# Side-chain replacements in a nanobody against a SLAP domain-containing protein

The target is a SLAP domain-containing protein from Bacillaceae, possibly a single domain of it. The modelled site combines a face of strands with neighbouring loops and helical residues, and the binder is a 126-residue nanobody.

Target sequence: MQTIHLQSAWKKTIAEGDLNELKALLVVGKTERFIPYRQAFNHQGDLLVTVLIQNLSSVGDVWDTKLVAYVEEGKTIAECSFSIDTVPPNTSMPWTFIFPKDRFIQTPMKTGKLEER

Starting nanobody: EVQLVESGGGLVQPGGSLRLSCAASGRTFSTRNMAWYRQAPGKGRELVAGINPDGSTNYADSVKGRFTISRDNAKNTLYLQMNSLRPEDTAVYYCAAAPEDIPLLFLYQGDLPDYWGQGTLVTVSS

Folding the sequences together gives this model.
């Protein structure tokens, strides 16, 4: 059974309601690497995508510069490299990925998904 | 575009109080989630308190019961009342504004807010 792991900045301040919504995203049998939660644009037009990163394994998931794509209906809209904290074994960690506007291959038009590349 | 200017920082003894203000420009203050962040020397920026347009609030565990965030939409001003100050509260405090109509959750990861003030230094020391 997966549990939520909160990176220290999230842990210090997350509202109880937001944490409960994230816990509700954990569904038995769900194996997706990224479970979508929310997305938005900042005033510069960058795309912010919040997901649960799932580590279903018994070893830490080390994030040393991984390529992640934002995809709408099978089409890659943006792709960037990210380094973040290790996701502990058997946990799901919320994280917001930022895709700068100047990295868009196409204009985002819908709610999409993240894919590891 | 939104500009944010903090004031009210200074030197205060442990147990003391300060009130920080953040004057915001622009016409969308009343629709934005607003927040105070702080950054101690050598540390990452962390969310201290947030407030929704409807007035509902959230606080870091380390400041609950001591700090109160509030907003005055008529004056486009965000406040942080800081009581019972401790040396570990020493930091530069930043006012921040979320993207318009976007949930507070986007403020948890310290570099996500759209607009930042330049900061005001609070030093808690004998």
């Amino acid at each position: 059974m997966q549990t939520i792991h909160l990176q220290s900045a999230w842990k210090k301040t997350i509202a109880e309601g937001d944490l409960n919504e994230l816990k509700a995203l954990l569904v038995v049998g769900k194996t997706e690497r990224f479970i979508p939660y929310r997305q938005a644009f900042n005033h510069q037009g960058d795309l912010l995508v919040t997901v649960l990163i799932q580590n279903l394994s018994s070893v830490g998931d080390v994030w040393d510069t991984k390529l992640v794509a934002y995809v709408e209906e099978g089409k890659t809209i943006a792709e960037c490299s990210f380094s973040i904290d290790t996701v502990p074994p058997n946990t799901s960690m919320p994280w917001t990925f930022i895709f700068p506007k100047d990295r868009f291959i196409q204009t985002p038009m819908k709610t999409g998904k993240l894919e590891e590349r | 575009e939104v500009q944010l200017v903090e004031s009210g920082g200074g030197l205060v003894q442990p147990g003391g109080s300060l009130r920080l203000s953040c004057a915001a420009s622009g016409r969308t203050f009343s629709t934005r989630n607003m927040a105070w962040y702080r950054q101690a020397p050598g540390k990452g920026r962390e969310l201290v308190a947030g407030i929704n347009p409807d007035g509902s609030t959230n606080y870091a565990d380390s400041v609950k019961g001591r700090f109160t965030i509030s907003r005055d939409n008529a004056k486009n001003t965000l406040y942080l009342q800081m009581n019972s100050l401790r040396p570990e509260d020493t930091a530069v405090y930043y006012c921040a504004a979320a993207p318009e109509d976007i949930p507070l959750l986007f403020l948890y990861q310290g570099d996500l807010p759209d607009y930042w003030g330049q900061g005001t230094l609070v030093t808690v020391s004998s």

Numbering is sequential along each chain, with no antibody scheme. At the start, CDR3 covers target strand residues including Y37, R38, T96 and I98 and reaches loop residue H43, while CDR2 and the framework meet the target's loop around T13. All structures and binding effects here come from computation rather than experiment. Each candidate is compared with the baseline, meaning the best design so far.

## F to R at position 106

With F to R at position 106, in CDR3, predicted binding is far looser than the baseline's. The phenylalanine rests against target R38, Q39, A40, L48 and T96, whereas the arginine candidate has no reliable placement. A positive charge plausibly sits badly on a partly nonpolar patch beside another arginine. Phenylalanine stays.

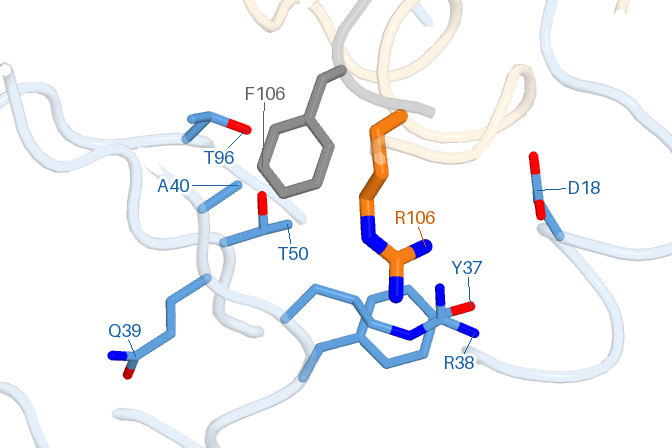
F to R at position 106, overlaid on the earlier pose near target R38, A40 and T96, with the old side chain gray, the new one orange and target residues blue. In every panel, a dashed line is a polar contact in that particular model; some don't hold up in repeat predictions, and the text doesn't count them.

## Y to T at position 115

Y to T at position 115, in CDR3, underperforms the baseline in modelled binding. Tyrosine lies against target H43, which the shorter threonine may not reach, although its pose is too uncertain to tell. Tyrosine is retained.

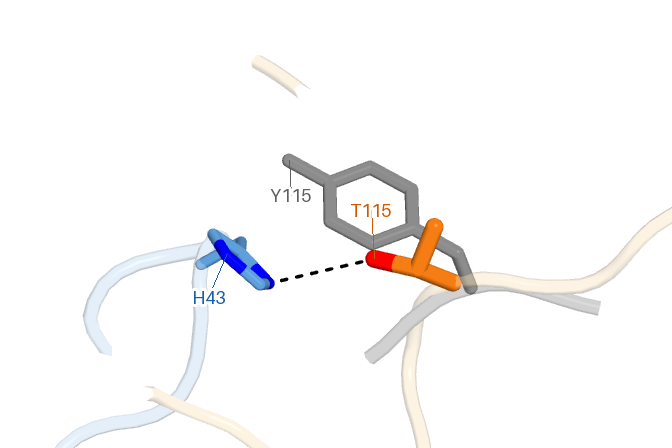
Y to T at position 115, beside target H43.

## L to V at position 105

Computed binding with L to V at position 105, in CDR3, surpasses the baseline's. Leucine contacts target Y37, R38 and T50; valine, in a shifted pose, meets L6 and I14. Binder L47 and N58 now touch target W10, while binder E46 loses its salt bridge to target K12. The smaller side chain may let the whole nanobody settle more favorably. This becomes the baseline.

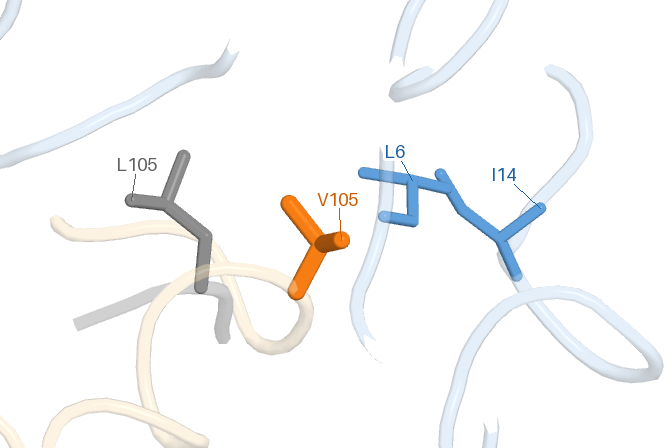
L to V at position 105 near target L6 and I14, with the old binder overlaid on the new pose.

## D to G at position 101

With D to G at position 101, in CDR3, expected binding goes down. The aspartate's backbone hydrogen-bonds to target R38, but glycine holds no steady contact and the pose moves. Since glycine has the same backbone groups, added flexibility is a likely cause. Aspartate stays.

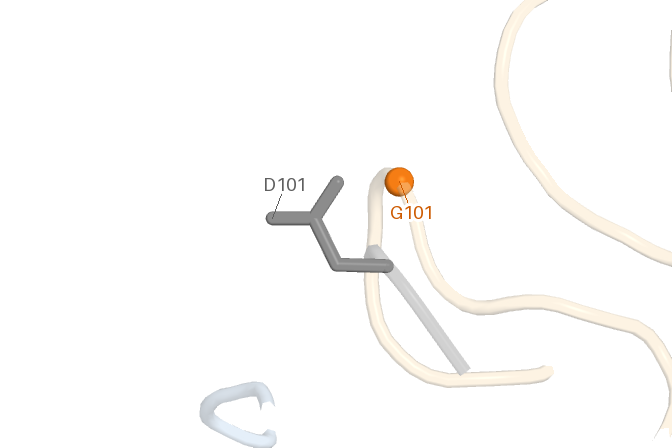
D to G at position 101, with the old binder overlaid on the new pose and no target residue near enough to draw.

## Y to G at position 108

Y to G at position 108, in CDR3, is predicted to bind about on par with the baseline. Tyrosine contacts target Q7, W10 and W95 and hydrogen-bonds to the P94 backbone; glycine only grazes Q7 and W10. New contacts, including a backbone hydrogen bond from binder L104 to target W10, may compensate. The baseline is unchanged.

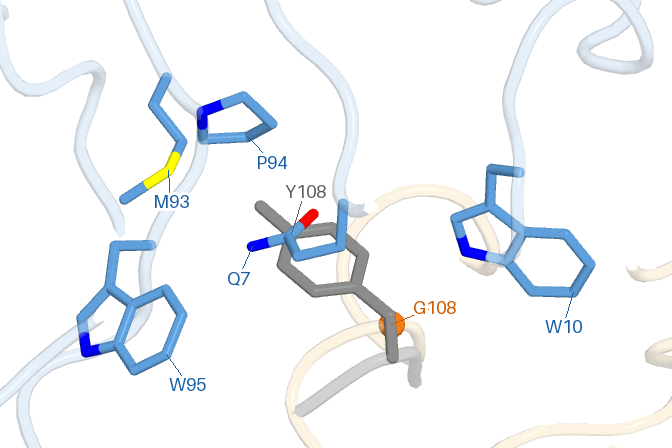
Y to G at position 108, near target Q7, W10, P94 and W95.

## G to I at position 50 and Y to L at position 115

Combining G to I at position 50, in CDR2, with Y to L at position 115 greatly underperforms the baseline in computed binding. Beforehand, the glycine brushes target W10 and the tyrosine meets target H43; afterwards, no dependable pose emerges. Crowding or the lost ring could be responsible, and neither replacement is kept.

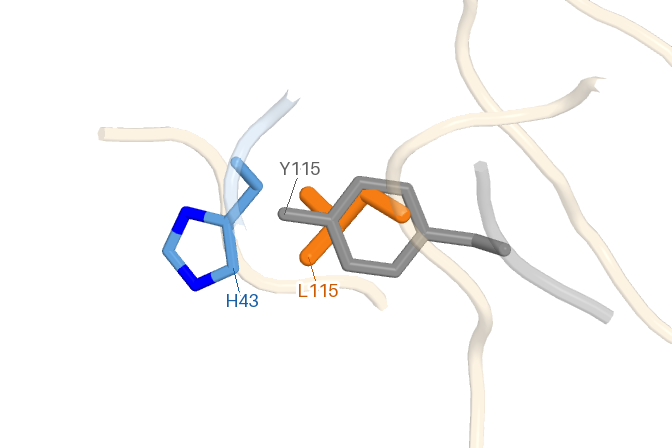
Y to L at position 115, beside target H43.

## Q to T at position 109

Modelled binding with Q to T at position 109, in CDR3, trails far behind the baseline's. Glutamine lies along target W95 and T96 and hydrogen-bonds to the T96 backbone. The candidate cannot be placed with confidence, perhaps because threonine is too short for that bond. Glutamine stays.

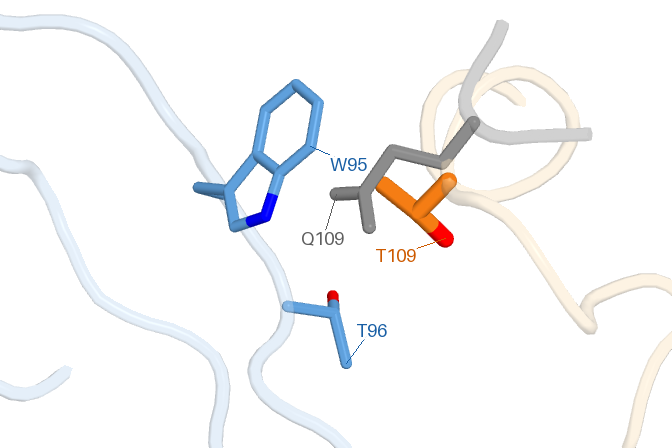
Q to T at position 109, overlaid on the earlier pose near target W95 and T96.

## Y to T at position 108 and L to M at position 112

With Y to T at position 108 and L to M at position 112, both in CDR3, predicted binding drops sharply. The tyrosine sits by target W10 and W95 and the leucine against T96 and I98, but the candidate's pose is unresolved. Tolerance of glycine at 108 casts suspicion on methionine without isolating it. Both replacements are dropped.

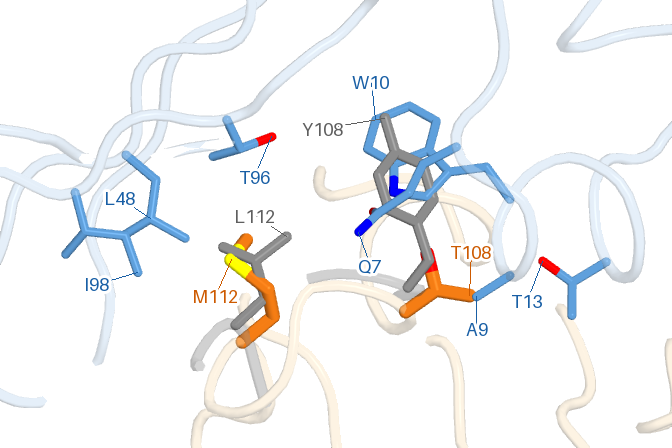
Y to T at position 108 and L to M at position 112, near target Q7, W10, T96 and I98.

## F to S at position 106

F to S at position 106 is expected to bind far more loosely than the baseline. The ring now contacts target Y37, T50 and P94, and serine yields no trustworthy pose, possibly because that nonpolar contact is lost. The baseline stands.

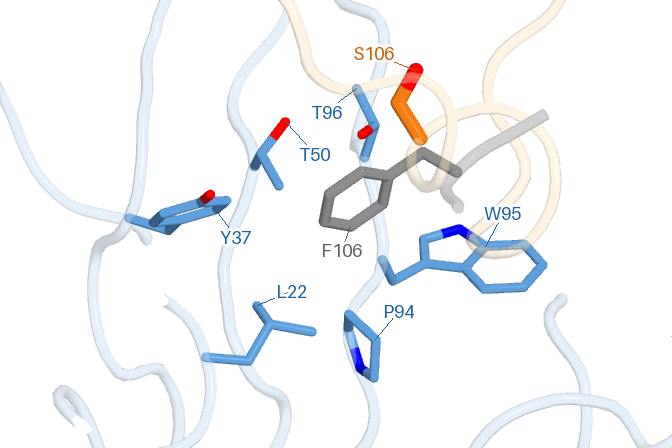
F to S at position 106, overlaid on the earlier pose near target Y37, T50 and P94.

## N to G at position 58 and F to S at position 106

Pairing N to G at position 58, in CDR2, with F to S at position 106 greatly outperforms the baseline in predicted binding. Asparagine presses against target W10 and T13, whereas glycine just skims them and I14. Serine trades the ring's contacts for a hydrogen bond to target T96, and binder Y59, P99 and P103 gain contacts with target T13, N42 and T50, respectively.

Serine alone fares badly, so glycine makes the difference in this background, perhaps by giving the nanobody room to seat closer. Glycine is not tested alone, so serine's own contribution is unknown. The pair becomes the baseline.

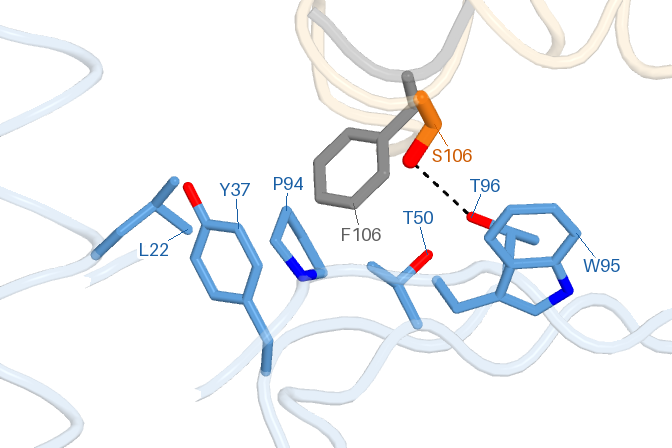
F to S at position 106, near target Y37, T50 and T96.

## V to L at position 105 and Q to R at position 109

Computed binding with V to L at position 105 and Q to R at position 109 trails the baseline's. Leucine keeps valine's backbone hydrogen bond to target W10 and its contacts with I14, L22 and P94. Arginine still meets target W95 and bonds to the T96 backbone, but no longer nestles against T96. Binder Y59 and P103 also lose contacts. Neither replacement can be singled out, and neither is kept.

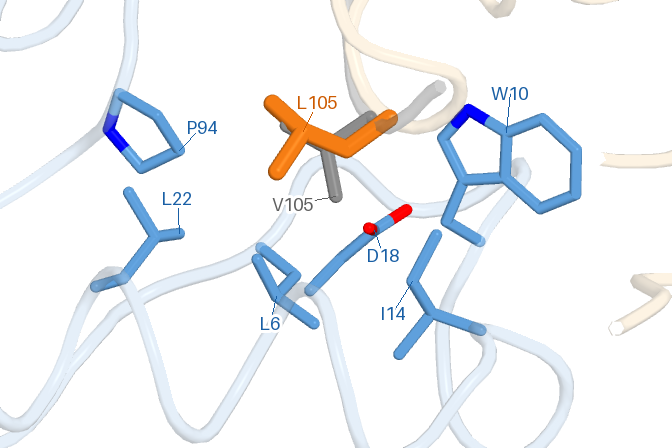
V to L at position 105, near target W10, I14, L22 and P94.

## Y to G at position 108, with G58 and S106 present

With Y to G at position 108 on this baseline, modelled binding roughly stays put. Tyrosine's contacts with target Q7 and A9 give way to a faint touch on W10, again suggesting that the ring contributes little. The baseline keeps tyrosine.

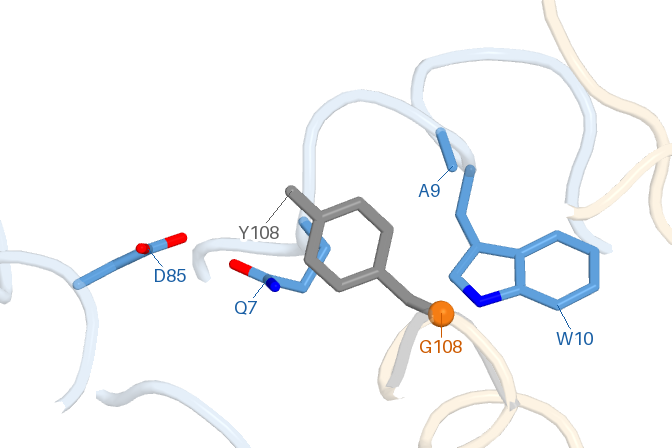
Y to G at position 108, near target Q7, A9 and W10.

## L to W at position 112

L to W at position 112 makes predicted binding far looser. Leucine sits against target T96 and I98, while tryptophan only brushes L48, and binder Y59 loses its hold on target T13. The indole is probably too bulky for this spot. Leucine stays.

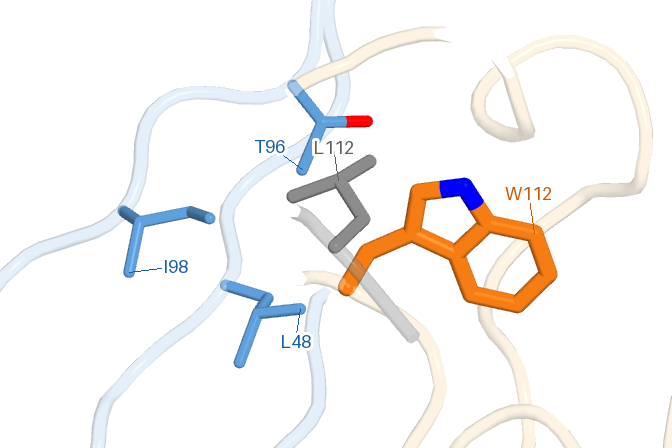
L to W at position 112, near target L48, T96 and I98.

## P to E at position 103 and D to H at position 114

P to E at position 103 with D to H at position 114, both in CDR3, greatly underperforms the baseline in modelled binding. Proline contacts target Y37, R38 and T50, while aspartate meets target N42 and hydrogen-bonds to H43's backbone and side chain. The candidate has no credible pose. Lost loop rigidity or broken hydrogen bonds could explain this, and both replacements are discarded.

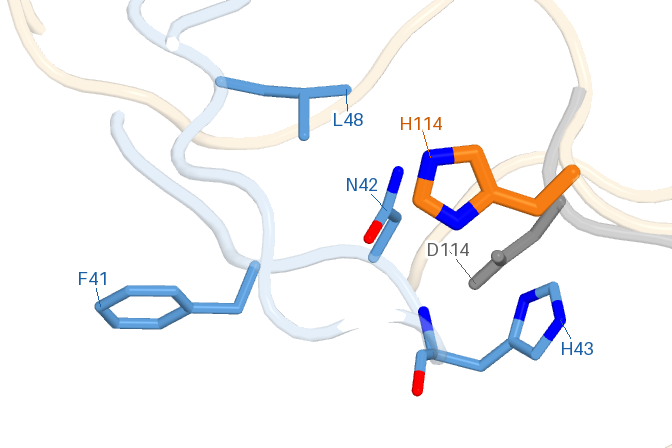
D to H at position 114, overlaid on the earlier pose near target N42 and H43.

## L to I at position 112

Expected binding with L to I at position 112 surpasses the baseline's. Isoleucine keeps the contacts with target T96 and I98 and adds L48. Binder Y108 gains target W95 and a hydrogen bond to D85, and binder D111 reaches target I98. The two side chains are isomers, so branching rather than size probably improves the fit. This becomes the baseline.

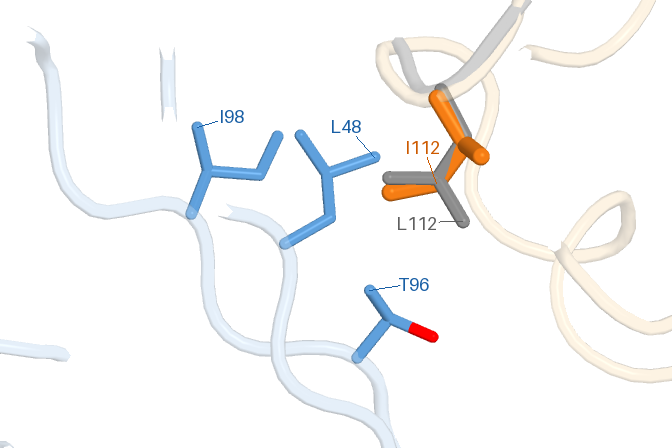
L to I at position 112, near target L48, T96 and I98.

## G to K at position 58

With G to K at position 58, computed binding falls steeply. Lysine makes fuller contact with target W10, T13 and I14 than glycine does, but hydrogen bonds vanish between binder N52 and target D18, and between the backbones of binder T57 and target A15. The side chain seems to prop CDR2 away from the target. Glycine stays.

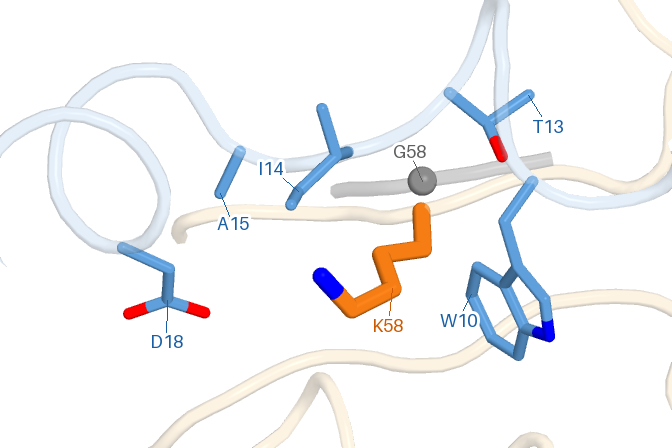
G to K at position 58, near target W10, T13 and I14.

## L to G at position 107

L to G at position 107, in CDR3, is predicted to bind far more loosely than the baseline. Leucine only grazes target W10 and glycine has no lasting contact, so direct contacts explain little. The pose shifts and binder T57 and Y59 lose backbone hydrogen bonds to the target, suggesting that leucine supports the binder's shape. It is retained.

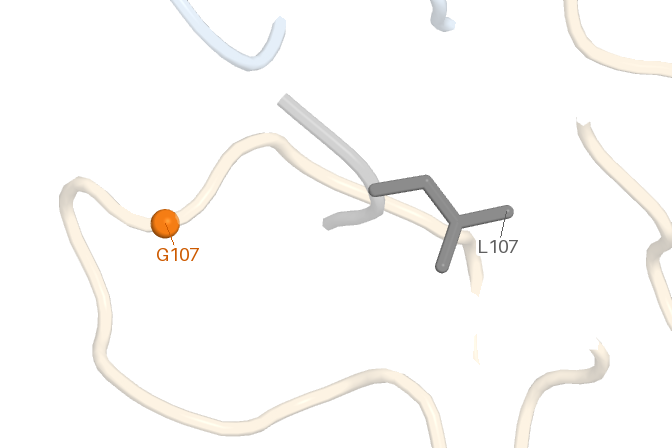
L to G at position 107, with the old binder overlaid on the new pose and no target residue near enough to draw.

## What this target wants from a binder

The best design carries N to G at position 58, L to V at 105, F to S at 106 and L to I at 112. Its predicted binding is far better than the start's, with a confidently modelled interface.

Final nanobody: EVQLVESGGGLVQPGGSLRLSCAASGRTFSTRNMAWYRQAPGKGRELVAGINPDGSTGYADSVKGRFTISRDNAKNTLYLQMNSLRPEDTAVYYCAAAPEDIPLVSLYQGDIPDYWGQGTLVTVSS

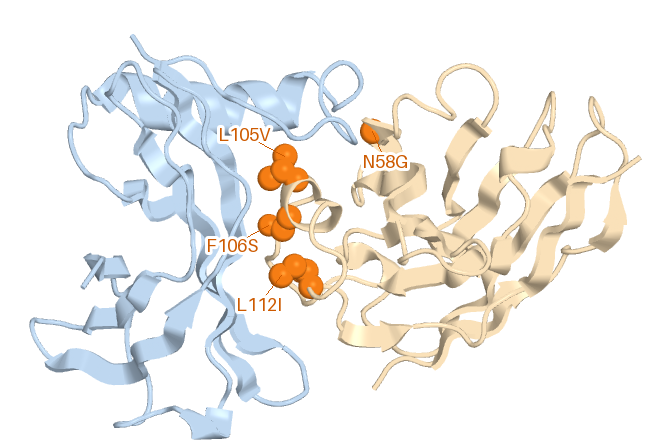
The final complex, with the target pale blue, the binder pale orange and side chains that differ from the start as orange spheres.

The predictions favor compact, branched nonpolar side chains at binder positions 105 and 112: valine against target I14 and P94, and isoleucine against target L48, T96 and I98. They favor keeping binder Q109 to reach the target's T96 backbone and binder Y115 at target H43, probably alongside binder D114, which is changed only in a pair. Glycine at 58 appears to leave room for CDR2's hydrogen bonds, and serine at 106 is favored only in its company. Position 108 can spare its ring.

They disfavor lysine at 58, arginine at 106, threonine at 109 or 115, and tryptophan at 112. They also disfavor glycine at 101 or 107, where the original residues may shape the loop even though their side chains make little contact with the target.